Mutating a minibinder against the thioesterase YbgC

The target was YbgC, a bacterial acyl-CoA thioester hydrolase. Its binding site ran along an exposed β-strand, with a helical patch on one side and a largely hydrophobic patch, bordered by an arginine, on the other. All structures and binding effects described here were predicted by computation, and none was measured.

Target sequence: MEQQLDVKVYYEDTDCMGVVYHANYLRFLERARTELLNSLGPSIREWTDRGVIFPIYSVQITFKAPARLGDTLRVYTRAKKTSPFRVTFDQRIERPEDGKLLIEAKVEAVCTDLQGRLREYPDIGLQHGS

Starting binder sequence: QKASFYEILEEAMKQFDYFFGGHFKGRKVKLFIVINGETGEIVEVDIVPPSDDDDDNDITIIINAGSPAFLEELEKEEQ

A model of the two together, with the target as the first chain:
Amino acid sequence: MEQQLDVKVYYEDTDCMGVVYHANYLRFLERARTELLNSLGPSIREWTDRGVIFPIYSVQITFKAPARLGDTLRVYTRAKKTSPFRVTFDQRIERPEDGKLLIEAKVEAVCTDLQGRLREYPDIGLQHGS
Amino acid sequence: QKASFYEILEEAMKQFDYFFGGHFKGRKVKLFIVINGETGEIVEVDIVPPSDDDDDNDITIIINAGSPAFLEELEKEEQ
Repeated sequence: MEQQLDVKVYYEDTDCMGVVYHANYLRFLERARTELLNSLGPSIREWTDRGVIFPIYSVQITFKAPARLGDTLRVYTRAKKTSPFRVTFDQRIERPEDGKLLIEAKVEAVCTDLQGRLREYPDIGLQHGS
Repeated sequence: QKASFYEILEEAMKQFDYFFGGHFKGRKVKLFIVINGETGEIVEVDIVPPSDDDDDNDITIIINAGSPAFLEELEKEEQ
């Protein structure tokens, strides 16, 4: 199931020329992943209270076109469990105004305890292979 | 002190621009970064230029933030 999140580009997101900082796209992508995970069942906060966290260990991000001050961006996120130990997020960012694809990303998360030790994912509400 | 993915990408893009003077700006480049997840230390940085089959002006960055030991454990458990 693909989810979407709209974000607006503000001054704080941009350099002096109004171009979004490359690293700031990671923040937009993270917000979208957070929204998806919180929508599945227990919130991320509730998982943390249970001693379960989902740290990111790999990010692949492709910059196709820049976003600029004043843009509205739409972040699309799909998630699937790719092994007992991994969830893969396939994400992209488009500008709805002109339909332009700006960013593609693949993000892999593992499941750990609060000490960072690897654990199998609990059932977080994802459909298998979807 | 661990670096966040945000700090890693920002530093990588600064080093990329510094070393190459924007020469690869708008080119498809794979930047592979490995970080020791316990210390936050950058273990490896590789820059891969565009292939002959790919004339797009995209920049691709790959960040692996697991320690070498953690990545080895993950591979072992999945076999």

In the 79-residue starting binder, I59, I61, I63 and A65 of strand 3 made backbone hydrogen bonds to target F63, I61, V59 and Y57, respectively. Binder helix 1 laid F5, Y6, L9 and M13 across the target strand and the helical patch around target A23. Binder helix 2 covered target Y57, F85, R86, V110 and L118. Each candidate was made from, and compared with, the working design, meaning the best design up to that point.

1. With T60N and I63S in strand 3 and F70V and L74W in helix 2, the modelled interface deteriorated. Binder T60 had hydrogen-bonded to target T62, while binder F70 and L74 had both rested on target V110 and L118. The candidate could not be placed reliably, so disturbed hydrophobic packing was only a possible cause. The starting design was retained.

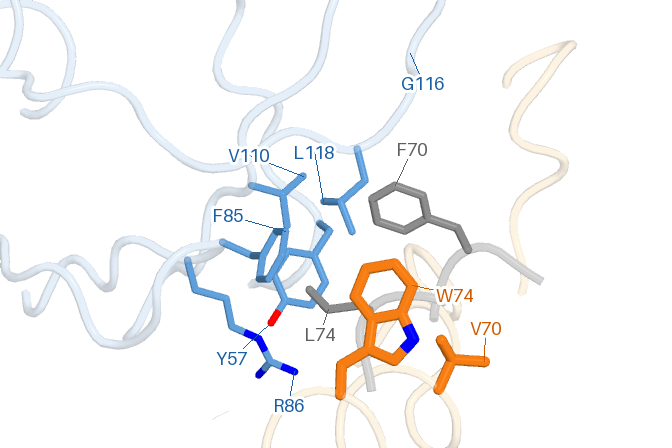
L74W and F70V overlaid on the earlier pose near target Y57, F85, V110 and L118, with old side chains gray, new ones orange and target residues blue. The close-ups each come from a single predicted structure, whose polar contacts are dashed; only those that persist from model to model count as bonds in the text.

2. A candidate carrying F5I, T60W, L74W and E77W was predicted to bind more weakly and was dropped. In helix 1, binder F5 had lain against target I56 and V59, and in helix 2, E77 had met target F85 and L118. The tryptophans may have crowded the interface, but no dependable pose emerged to show it.

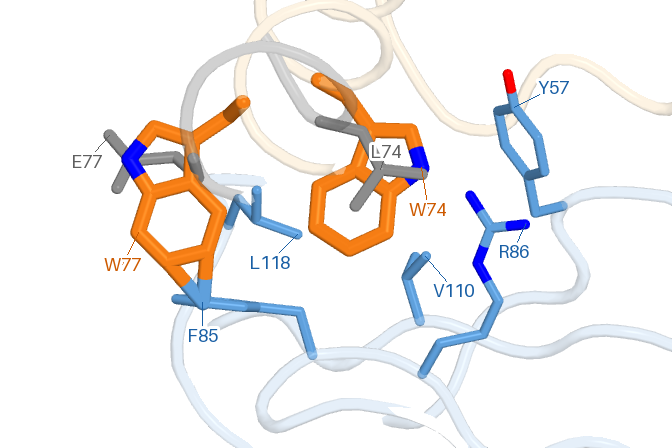
L74W and E77W beside target Y57, F85, R86, V110 and L118.

3. Together, M13Y, I59Y, T60I and G66V were predicted to diminish binding and were set aside. Binder M13 in helix 1 had contacted target H22, and I59 in strand 3 had contacted target F63. The new contacts were uncertain, although isoleucine at binder position 60 lacked the hydroxyl suited to bonding with target T62.

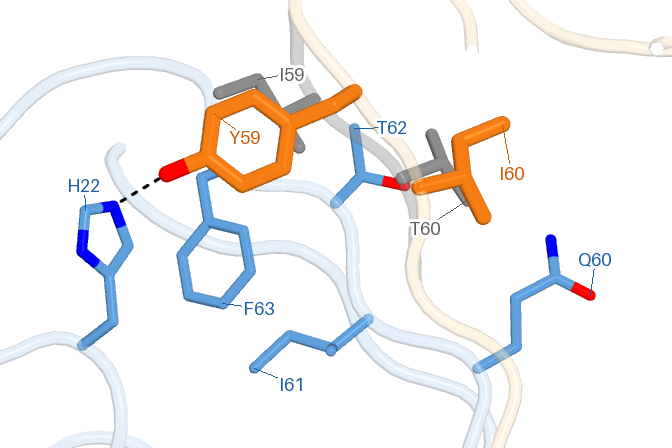
I59Y and T60I near target H22, Q60, T62 and F63.

4. F24E and E78D left predicted binding about the same, and the working design stood. Binder loop position 24 had no lasting target contact in either form. In helix 2, the shorter D78 kept the hydrogen bond to target S83 and the salt bridge to target R86, though it and binder L74 lost their packing against target F85. Keeping the negative charge may have been enough here.

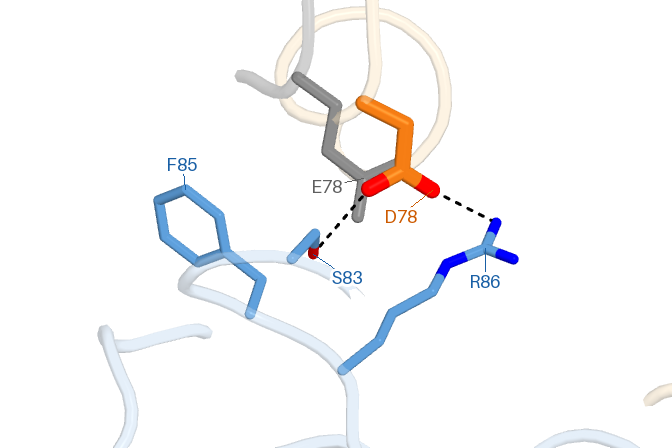
E78D with target S83, F85 and R86.

5. The combination of Y6T, G66Y and L74E was predicted to bind more weakly and was discarded. Binder Y6 had lain against target A23 and R27, and L74 had sat amid the hydrophobic patch. Removing an aromatic ring or burying a carboxylate could each have been costly, but the candidate's placement was too uncertain to tell.

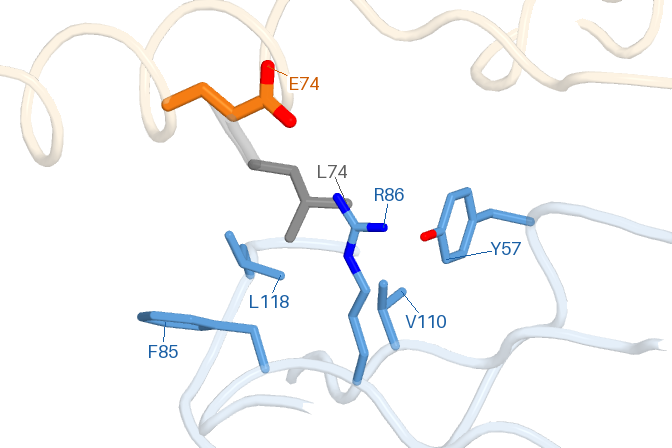
L74E overlaid on the earlier pose among target Y57, F85, R86, V110 and L118.

6. With F20P, D58S and I61V, the modelled interface improved, and this became the working design. In the binder's loops, P20 now grazed target A65 and P66, while S58 gave up the aspartate's salt bridge to target K64. In strand 3, V61 kept its backbone bond to target I61 but no longer packed against target F63. These contacts did not explain the gain, though they showed that the salt bridge was dispensable in this combination.

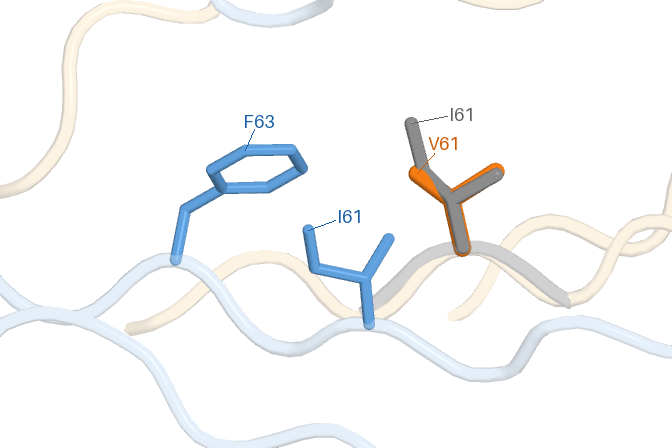
Binder I61V opposite target I61 and F63.

7. M13L, F19D, K25E and G66Y were predicted to diminish binding sharply and were not kept. Binder loop residues F19 and K25 had made no stable target contact, M13 had touched target H22, and G66 had only skimmed target Y57. No reliable pose was found. Every replacement of G66 had accompanied a decline, suggesting that the end of strand 3 needed glycine's small size or flexibility.

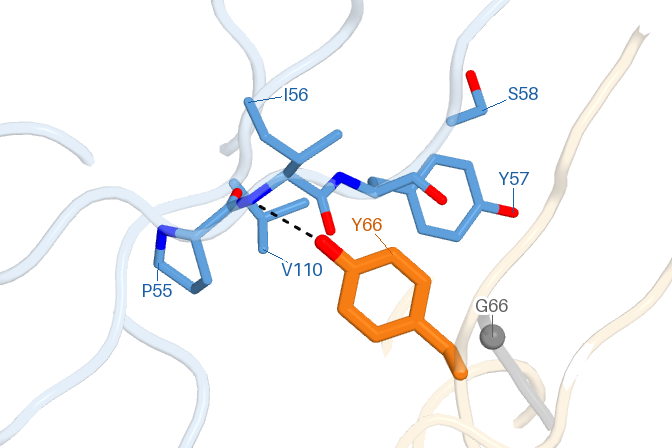
G66Y near target I56, Y57, S58 and V110.

8. After F19Y, T60I, I63M and A65I, the modelled interface deteriorated, leaving the working design in place. Apart from the loop mutation F19Y, all lay in binder strand 3, where I63 and A65 had paired with target V59 and Y57. Larger side chains might have hindered that pairing, although the new arrangement could not be established.

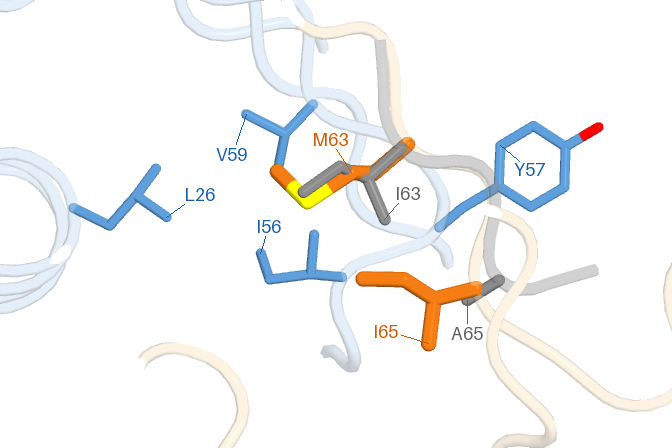
I63M and A65I beside target L26, I56, Y57 and V59.

9. The candidate with K2M, E10D, G21A and V29I was predicted to bind more tightly and was carried forward. Near the binder's N-terminus, M2 packed against target E30 and I56, where lysine had made no lasting contact. In helix 1, D10 preserved the glutamate's hydrogen bond to the backbone of target A23. Binder A21 and I29 did not steadily engage the target. The added methionine packing was a plausible contributor, but it was not tested alone.

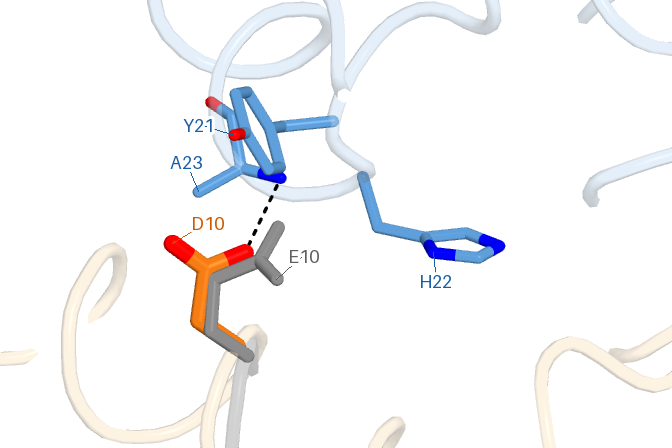
E10D next to target Y21, H22 and A23.

10. D46S, L71T, E73V and E78D together were predicted to diminish binding and were rejected. Binder position 46 in strand 2 stayed off the interface. In helix 2, T71 lost the leucine's contact with target Y57, V73 added packing against target F85, and D78 kept only its salt bridge to target R86. Binder N64 also lost its hydrogen bond to target S58. The losses apparently outweighed the gains, which included new hydrogen bonds elsewhere.

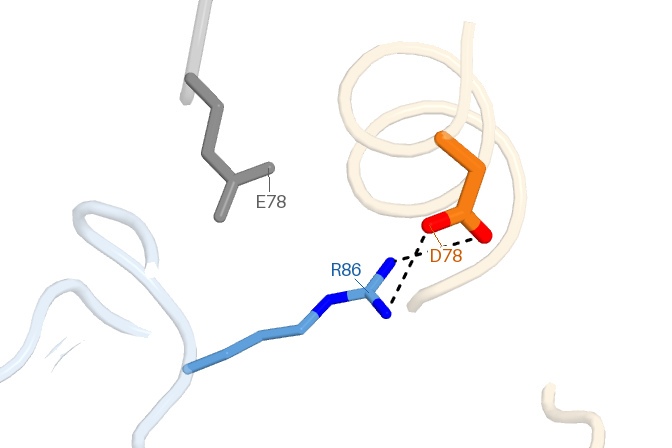
E78D and target R86, with the old binder overlaid on the new pose.

11. With Y6W, D10Y, I59M and A65F, the modelled interface deteriorated markedly, and the candidate was dropped. In helix 1, W6 still met target L26 and R27, but Y10 traded the hydrogen bond to target A23 for packing against target Y21. In strand 3, M59 and F65 kept their backbone pairing and reached target H22 and I56, respectively. Meanwhile, binder M2 lost target I56, and binder L9 lost target F63. The added bulk may have displaced existing packing.

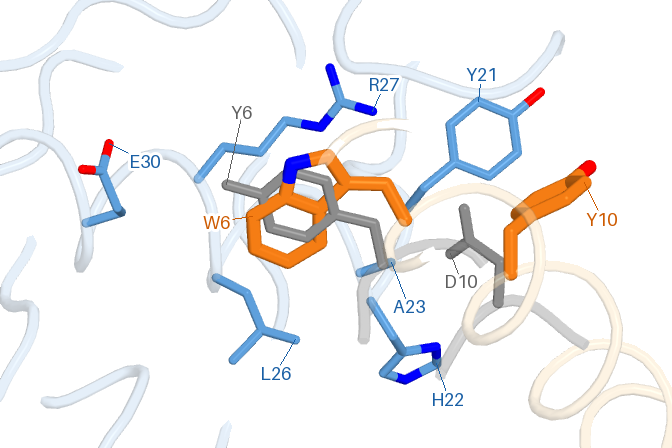
Y6W and D10Y facing target Y21, A23, L26 and R27.

12. I35K, N64K, F70I and E73V were predicted to boost binding, and all entered the working design. Binder K35 in strand 1 lay outside the interface. Binder K64 exchanged the asparagine's hydrogen bond to target S58 for packing against target Y57, whose ring suited lysine's long side chain. In helix 2, I70 made only glancing contact and L74 lost target L118, but V73 covered target F85 and L118. Binder L74 gained a backbone hydrogen bond to target R86, and binder E77 gained a hydrogen bond to target S83 and a salt bridge to target R86. The helix may have settled more favorably, though E73V had also appeared in candidate 10 and could not be credited alone.

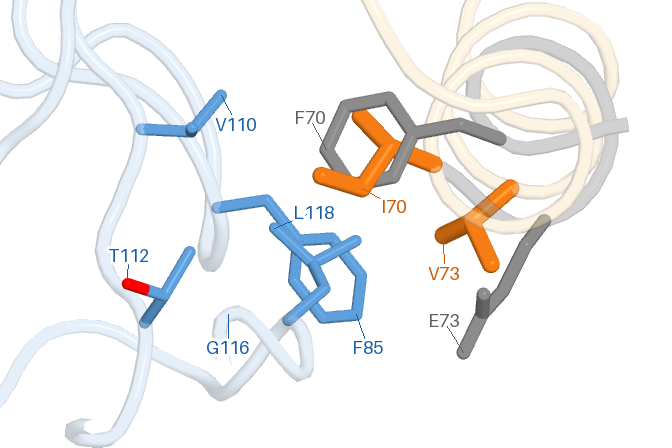
F70I and E73V near target F85, V110, T112, G116 and L118.

13. A candidate combining F5H, I59N, I62M and I63V was predicted to bind far more weakly and was discarded. Binder F5 had spanned target I56 through V59, whereas the more polar H5 reached only target I56 and V59. The mutated strand 3 residues kept their contacts, and binder E78 came close to the like-charged target E108. Intact backbone pairing seemed unable to offset reduced hydrophobic cover and possible repulsion.

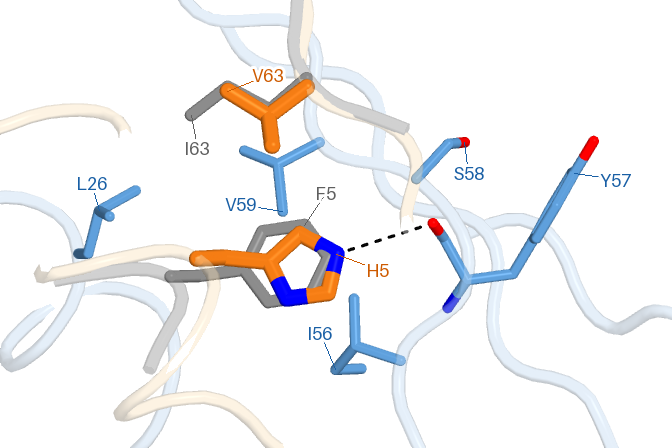
F5H and I63V beside target L26, I56, Y57, S58 and V59.

14. With M13L, Y18I, K64H and V73I, the modelled interface deteriorated greatly, so the working design stayed. In helix 1, L13 still packed against target H22, which I18 also brushed. Binder H64 retained target Y57 and restored a hydrogen bond to target S58, while binder I73 lost target F85. That loss may have mattered, but the contacts did not account for so large a decline.

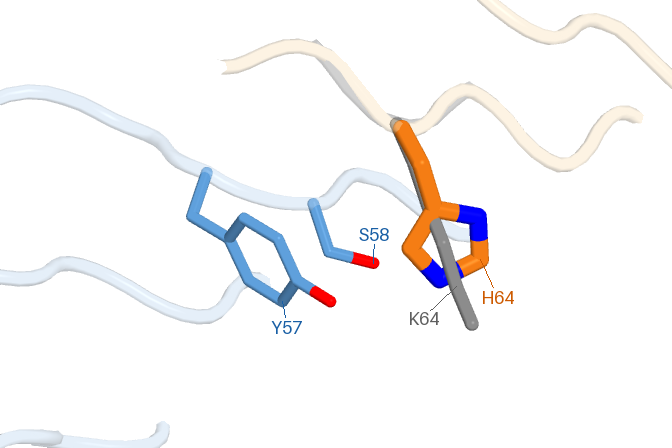
Binder K64H with target Y57 and S58.

15. The pair M13S and I63M was predicted to diminish binding and was not adopted. Binder S13 kept contact with target H22 and added a hydrogen bond to it, while binder M63 added packing to its backbone bond with target V59. These and other new contacts left the result unexplained. Possibly the binder missed methionine's long nonpolar chain in helix 1 or isoleucine's strand-favoring branching in strand 3.

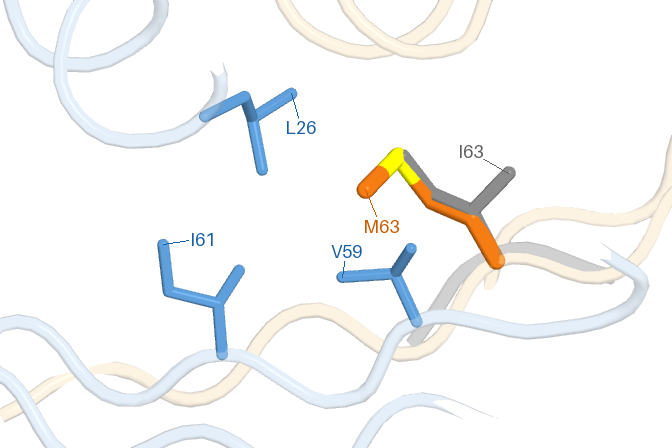
I63M near target L26, V59 and I61.

16. I33V and E44K made little difference to predicted binding and were not carried forward. These positions, in binder strands 1 and 2, had no persistent target contact before or after. Elsewhere, binder E78 gained a hydrogen bond to target Y57 but approached target E108, effects that may have cancelled.

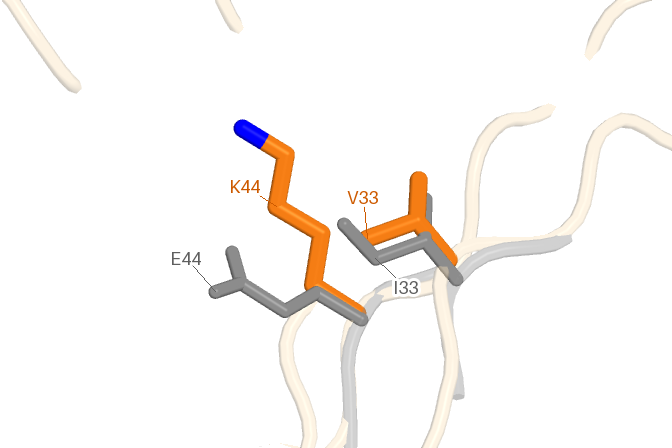
I33V and E44K, with no target residue near enough to be drawn.

17. With A3K and H23V, the binder was predicted to bind more tightly, and both mutations were kept. Both lay in binder loops, and neither position steadily touched the target in its old or new form. The contacts offered no explanation, although an effect on the binder's own conformation was possible.

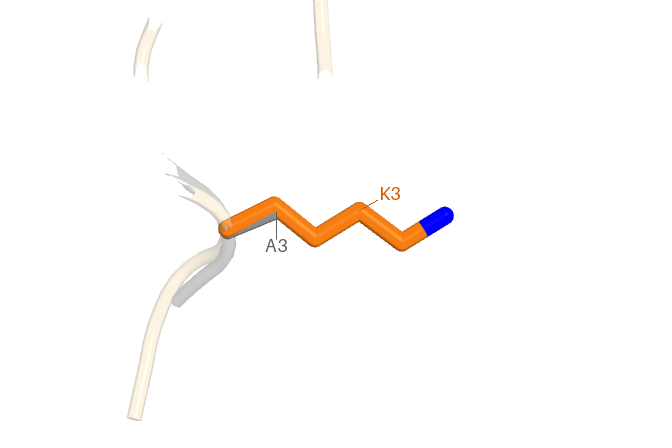
A3K, with no target residue close enough to appear.

Candidate 17 was the best design overall and was predicted to bind far more tightly than the start. It combined the mutations of candidates 6, 9, 12 and 17.

Final binder sequence: QMKSFYEILDEAMKQFDYFPAGVFKGRKIKLFIVKNGETGEIVEVDIVPPSDDDDDNSITVIIKAGSPAILEVLEKEEQ

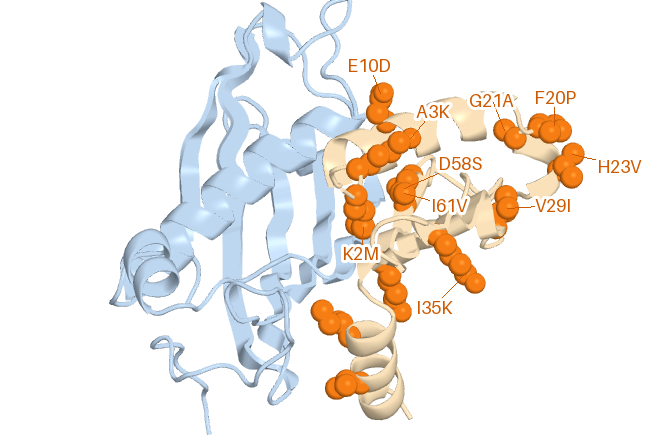
The final complex, with the target pale blue, the binder pale orange and side chains that differ from the start as orange spheres.

The predictions favored a binder that paired a strand with the target's Y57 to F63 stretch and packed a helix on either side. On that binder strand, they favored β-branched residues (I59, T60, V61, I62 and I63), with T60 hydrogen-bonding to target T62, followed by K64 against target Y57 and the small A65 and G66. In binder helix 1, they favored aromatic F5 and Y6 and nonpolar L9 and M13. In binder helix 2, they favored aliphatic L71, V73 and L74 over the hydrophobic patch, with acidic E77 and E78 beside target R86.

The predictions disfavored candidates that enlarged binder positions 65 or 66, put tryptophan or glutamate at 74, or replaced binder F5, Y6, M13, I59, T60 or I63. Because the mutations came in groups, these were patterns rather than isolated effects. Extra bulk and extra hydrogen bonds did not reliably boost predicted binding, and the favored designs kept the strand pairing and the central hydrophobic residues in place.